The target is flagellum biosynthesis repressor protein FlbT 1 from Alsobacter metallidurans.

Target sequence: MRVDAGEVPVSFVLELKHHEVAYVGRAVLRNEGDRARITIDGHVPILREKEFMDPLTAKSPAENLYVAIQEMYLSGSDDAAGDFFSASRKLLSSLPHAQEPVSQLTNLVLTQEMSKALKVARTLIHLEGKSA

Starting binder: MKKSREEIRKELEEYLREKFEEILEKAKDINEFFLLALDLMEEVSNFFKEAREKGEDEVFDDFQEYFEIFKILFRYFRYKFQKREREKEQ

This is the structural model for those sequences.
Amino acid sequence: MRVDAGEVPVSFVLELKHHEVAYVGRAVLRNEGDRARITIDGHVPILREKEFMDPLTAKSPAENLYVAIQEMYLSGSDDAAGDFFSASRKLLSSLPHAQEPVSQLTNLVLTQEMSKALKVARTLIHLEGKSA
Amino acid sequence: MKKSREEIRKELEEYLREKFEEILEKAKDINEFFLLALDLMEEVSNFFKEAREKGEDEVFDDFQEYFEIFKILFRYFRYKFQKREREKEQ
């Protein structure tokens, strides 16, 4: 079987330590054994344990931004879109100098580049923490 | 009469153009423009979420479609705003 010219199958390698989790779409994958190396073929949203933010612990506008993007990324649903735009407004109100990175983040979300958006949102959490 | 997907898209685009024209007239600087645009996008996103929760069939199933409308109109009106600001500096 040959793919059409210019297409490459997507493959993601996930390494999990004992008791480490990963979030795959709406599922939680937990390694109950020794170190595991897993190949995931296909287009599925994945977050490692370190990248996941517990929604119950998010309190600041930038943290709420991250959680909204995370929800849209993992679920493939826009249910958190309003929360994203609301948190973006609140962040800009408290940190007006963050206009450029928030604009970059908005563009990434609107083009559905959610993995990149999470990385930008992480840096906004750091910026917000410095201003506290 | 039930609206088609194309009719819903057209009505949303027309609505957003009108609202962005109001934002263009109201906003005093690029920060205010962006804040007002975020408020508008929040309002529309919540409207579609609420319609889905009520089981209404006339909403978009794929959030990619209305995000694309947001992206196009936001970029276009941001450009118009920036052009207007540049003309004031001359």

Every structure and every change in binding that follows comes from a computer model, and none is measured.

## D39E

We begin on the binder's second helix, where D39 forms a salt bridge with target R89. Per the model, D39E probably boosts affinity for the target, and it becomes the incumbent, the design we build on and compare against. The glutamate keeps the negative charge on a longer side chain, yet it only grazes R89, so the contacts don't explain the gain.

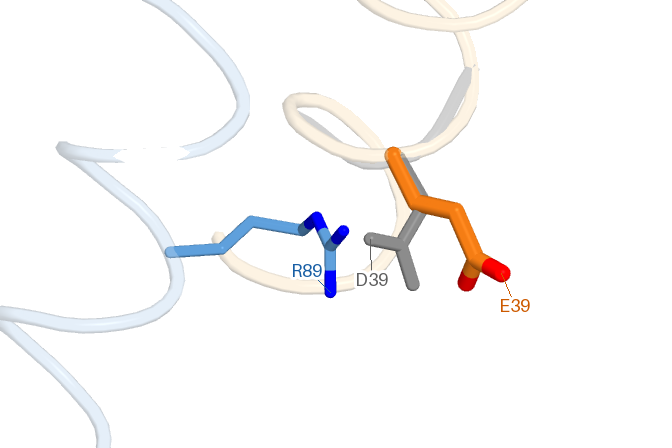
D39E beside target R89, with the old side chain in gray, the new one in orange and target residues in blue. Here and below, any dashes link polar atoms that lie close in one sampled model; the description keeps to bonds found in a majority of the models.

## F63I

On the binder's third helix, F63 lies against the target's G76, S77, D78, Q112 and M114. The F63I variant is predicted to bind about as strongly as the incumbent, which stays. Isoleucine keeps only the contact with D78, suggesting that the ring's wider reach adds little.

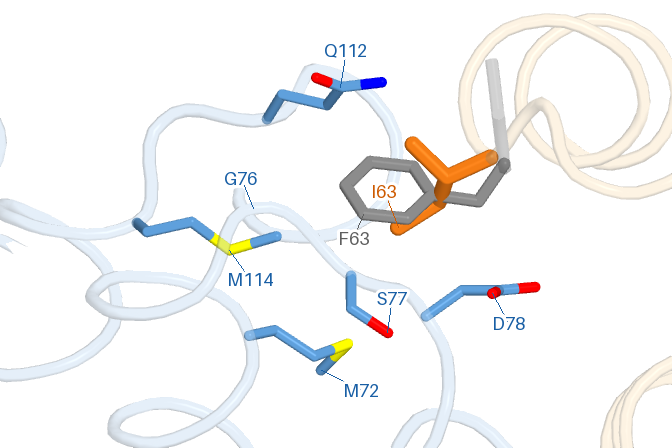
F63I with target M72, G76, S77, D78, Q112 and M114.

## N46T

Back on the second helix, N46 just brushes target G82. Assuming the binder acquires N46T, the complex is predicted to be much less stable. Threonine makes no lasting contact with the target, while binder Y66 loses target D78 and binder L35 loses target R89. A side chain branched so near the backbone may disturb the helix, though the local contacts hardly account for so large a drop.

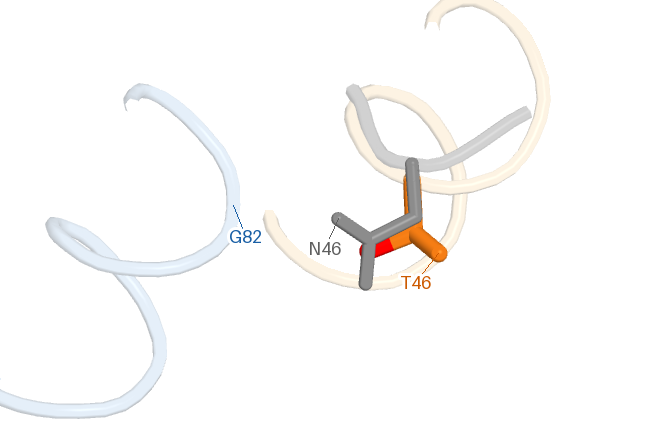
N46T near target G82.

## F63L

We return to binder F63, whose ring spans the target's G76 to D78 loop, Q112 and M114. Per the model, F63L probably makes little difference to affinity, and we keep the phenylalanine. Leucine holds only D78, and binder K71 slips off target L110. Again, a smaller hydrophobic residue seems sufficient here.

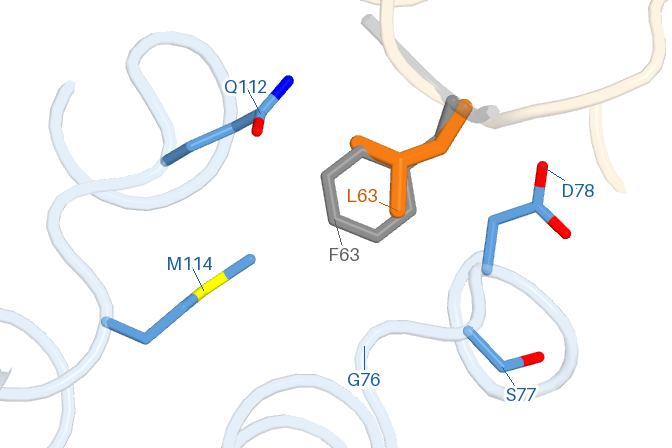
F63L with target G76, S77, D78, Q112 and M114.

## F67I

One turn along, binder F67 sits among the target's M72, A81, V109 and L110, a hydrophobic patch. The F67I variant is expected to bind far less strongly. Isoleucine reaches only L110. Binder F63 trades target Q112 for A81, binder Y66 loses its hydrogen bond to target D78, and a new one from binder E42 to target S86 does not compensate. The likely problem is that isoleucine cannot fill the ring's space.

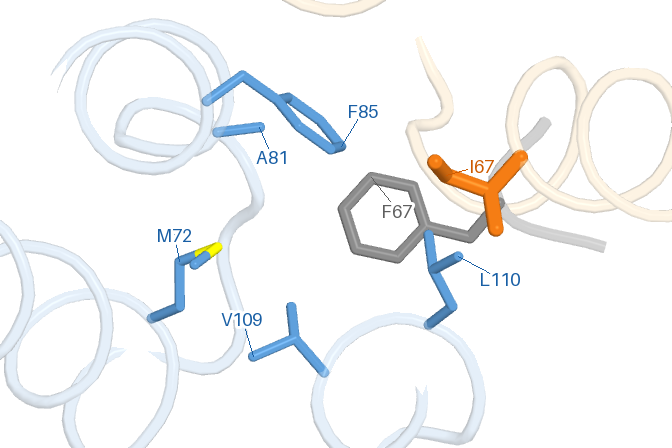
F67I with target M72, A81, F85, V109 and L110.

## F67V

Now valine replaces that same ring, which touches target M72, A81, V109 and L110. With F67V in the binder, the complex is expected to be much less stable. Only the L110 contact survives, and binder F63 and Y66 change partners or let go just as they do with isoleucine. Being hydrophobic is apparently not enough at this position.

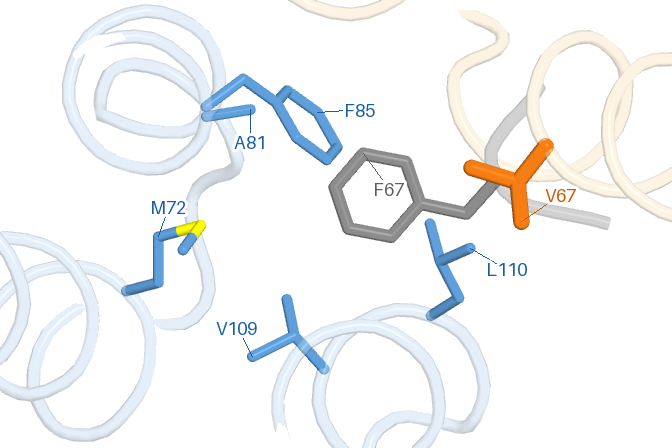
F67V with target M72, A81, F85, V109 and L110.

## R78L

Farther along the third helix, the binder's R78 hydrogen-bonds to target S103. Per the model, R78L probably lowers affinity sharply. Leucine cannot make that bond and only skims target S103 and N107. Binder F74 picks up target T106, but binder F34 loses target L92 and V102, and binder K49 loses target D79. The long polar arginine may help hold the whole binder in register.

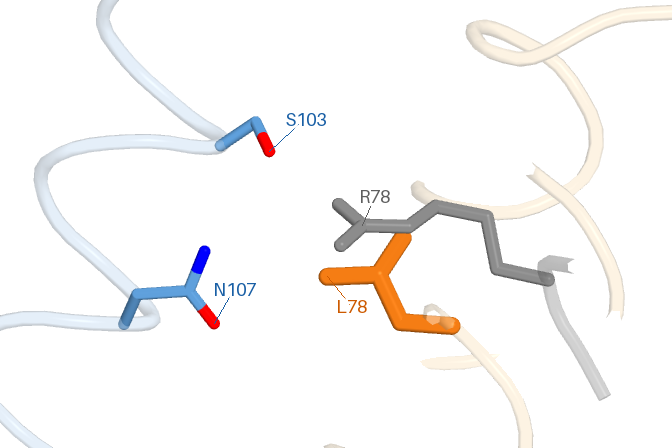
R78L with target S103 and N107.

## F67L

Next, leucine takes the place of binder F67 against target M72, A81, V109 and L110. The F67L variant is predicted to bind much less strongly. It too retains only L110, while binder Y66 loses target D78 and binder F70 loses target F85. Leucine branches farther from the backbone than isoleucine or valine, so their shared shortcoming is more likely the lack of a large, flat ring.

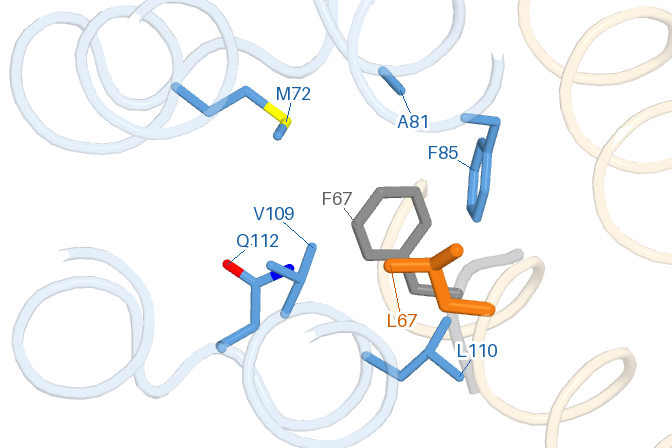
F67L with target M72, A81, F85, V109, L110 and Q112.

## M41F

Binder M41, on the second helix, rests against target F85. Assuming the binder acquires M41F, the modelled complex will be far less stable. The model finds no reliable placement for this variant, so we have no new contacts to read. One possibility is that a rigid ring fits poorly where a flexible methionine can adapt.

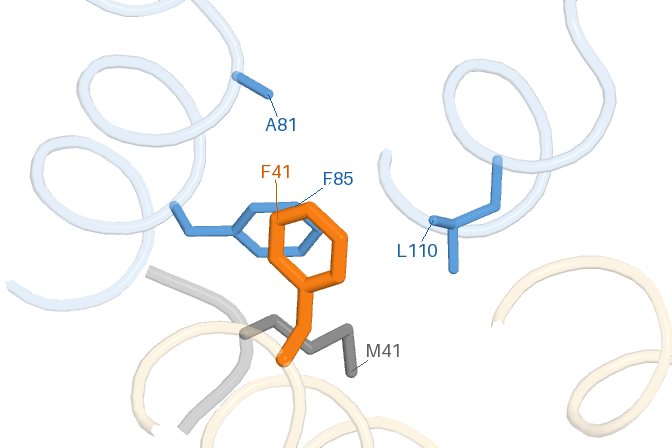
M41F with target A81, F85 and L110.

## L35E

On the same helix, L35 nestles against target R89 and L92. Per the model, L35E probably costs a great deal of affinity. The glutamate leaves L92 and makes only faint contact with R89, despite their opposite charges. Binder F70 also comes away from target F85 and L110. This spot seems to need a nonpolar surface against the leucine and the arginine's carbon chain.

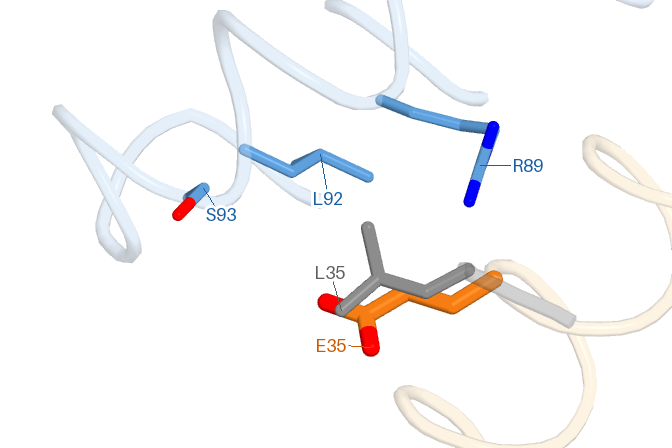
L35E with target R89, L92 and S93.

## K71Y

Binder K71, on the third helix, lies along target L110 and T111. The K71Y variant is predicted to bind more strongly, so the incumbent now carries D39E+K71Y. Tyrosine keeps both contacts and adds target N107. Elsewhere, binder E42 meets target F85, binder Q64 meets target Q112, and binder K49 hydrogen-bonds to the backbone of target D79. A broad ring with a polar tip plausibly suits this partly polar surface better than a mobile lysine.

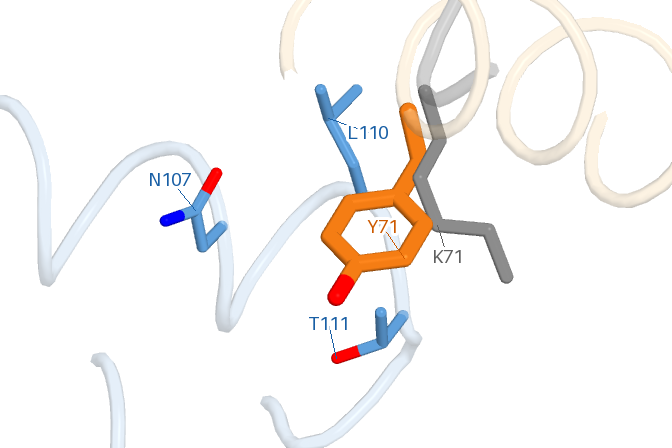
K71Y with target N107, L110 and T111.

## F63M

In the new incumbent, F63 touches the target's G76, S77, D78 and Q112. With F63M added, the complex is predicted to be about as stable as before, and the swap is not kept. Methionine contacts target M72, S77, D78 and M114, while binder R78 loses a salt bridge to target E100. Position 63 appears to accept quite different hydrophobic shapes.

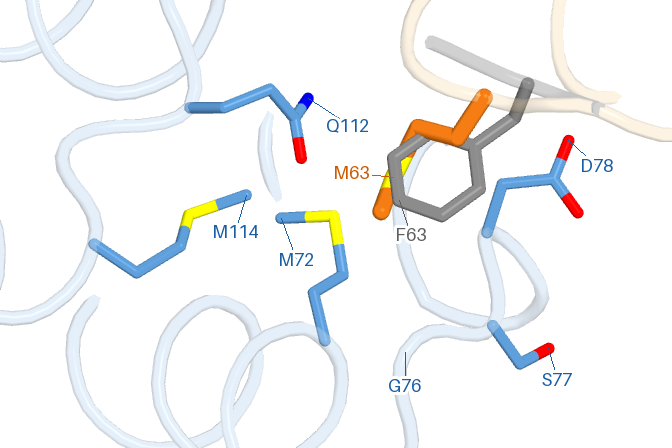
F63M with target M72, G76, S77, D78, Q112 and M114.

## M41F alongside Y71

Binder M41 still leans on target F85 in this background. Per the model, M41F probably lowers affinity severely. This time we can see the ring meeting F85, but binder K49 loses its bond to the backbone of target D79, and binder R78 its salt bridge to target E100. The extra bulk may nudge the binder out of position, which would fit both attempts.

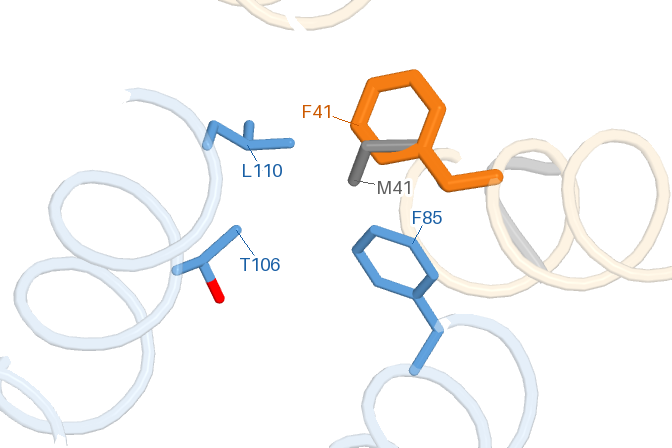
M41F with target F85, T106 and L110.

## S45A

A turn away, binder S45 sits against target A81 and F85. The S45A variant is expected to bind about as strongly, and the incumbent is unchanged. Alanine keeps both contacts, so the serine's hydroxyl looks dispensable.

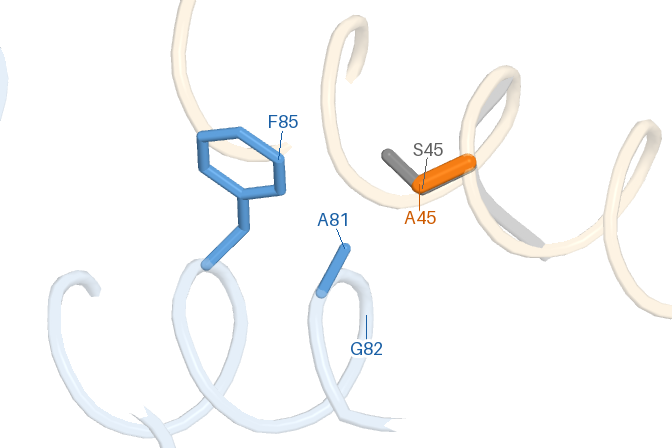
S45A with target A81, G82 and F85.

## F67I alongside Y71

Binder F67 now contacts target F85 as well as M72, A81, V109 and L110. Assuming the binder acquires F67I, the complex is expected to be less stable, though the drop is milder than before. Isoleucine again holds only L110. Binder F63 loses target G76 and S77, and binder K49 loses its bond to target D79. Y71 may cushion the loss, but it does not seem to replace the missing ring.

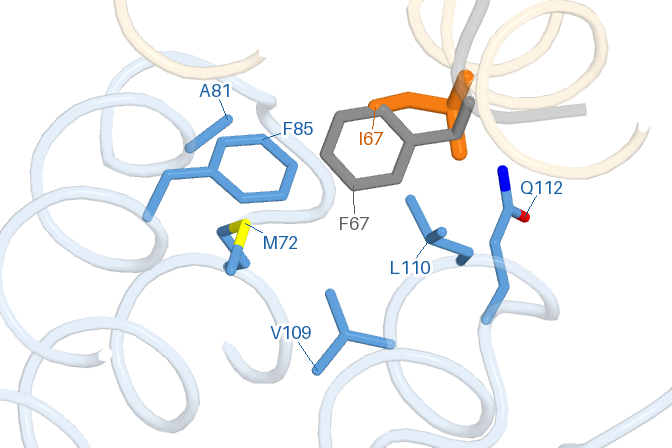
F67I with target M72, A81, F85, V109, L110 and Q112.

## I30E

Near the start of the binder's second helix, I30 has only a glancing contact with target Q99. Per the model, I30E probably leaves affinity about where it is, so we keep isoleucine. Glutamate stays just as peripheral, although binder N31 loses Q99 and binder R78 loses target E100. A charge is presumably tolerated because this position is at the rim.

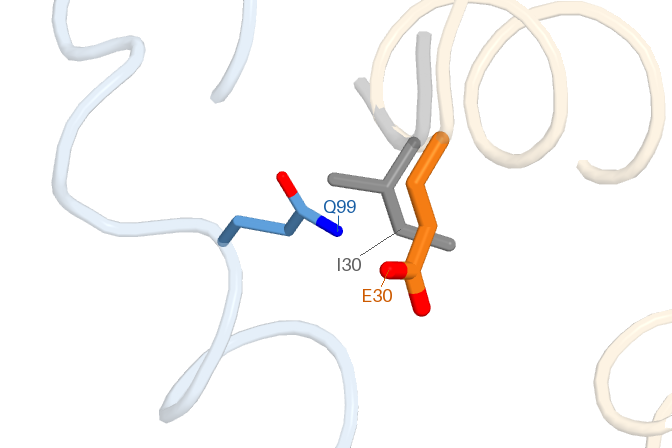
I30E near target Q99.

## E68F

Binder E68, on the third helix, only skirts target L110. The E68F variant is predicted to bind about as well as the incumbent and is not adopted. The ring engages L110 no better, and binder F34 loses target Q99. An aromatic residue seems to offer little without a surface to lie against.

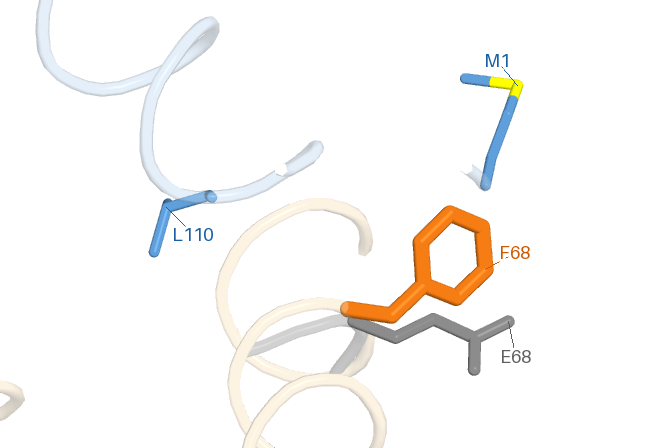
E68F with target M1 and L110.

## F34A

Binder F34, on the second helix, is surrounded by the target's L92, Q99, V102, S103 and T106. If the binder takes on F34A, the complex is predicted to be far less stable. Alanine barely reaches L92 and Q99. Binder I30 settles against Q99, but binder F67 loses target M72 and F85, and binder K49 loses its bond to target D79. Removing the ring likely leaves a gap that loosens even distant contacts.

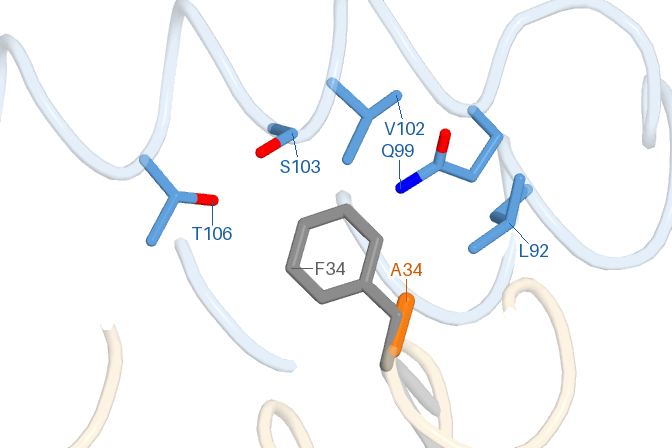
F34A with target L92, Q99, V102, S103 and T106.

## What the predictions favor

The best design overall carries D39E+K71Y. It is predicted to bind far better than the starting binder, and the model is confident in its interface.

Final binder: MKKSREEIRKELEEYLREKFEEILEKAKDINEFFLLALELMEEVSNFFKEAREKGEDEVFDDFQEYFEIFYILFRYFRYKFQKREREKEQ

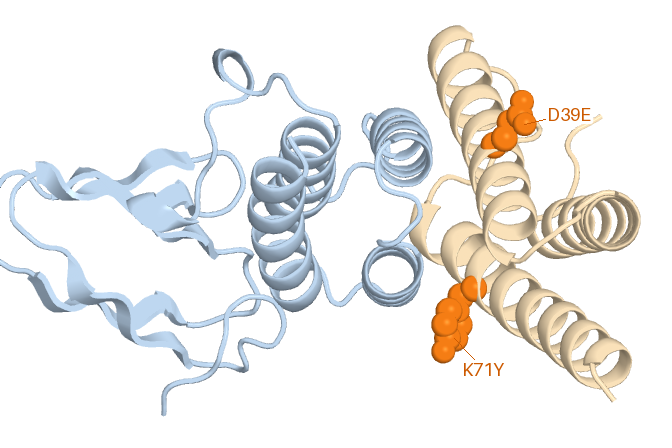
The whole final complex, with the target in pale blue, the binder in pale orange and the changed side chains as orange spheres.

So what does this target want? The predictions favor a hydrophobic face on the binder's second and third helices, anchored by two phenylalanines: F34 against target L92 and V102, and F67 against target M72, A81, F85, V109 and L110. They also favor leucine at binder position 35, methionine at 41, and tyrosine over lysine at 71. Binder L38 and F70 add to this face but are untested.

Around that core, the modelled contacts are polar. Binder R78 reaches target E100 and S103, while binder K49, R52 and Y66, also untested, hold the acidic loop at target D78 and D79. Glutamate is preferred to aspartate at binder position 39, and asparagine to threonine at 46, for reasons the contacts leave unclear.

Binder positions 30, 45, 63 and 68 tolerate the swaps tried, with no predicted gain. The changes the model argues against are shrinking either anchor, putting an acid at 35 or a ring at 41, and trading the polar reach of binder R78 for leucine.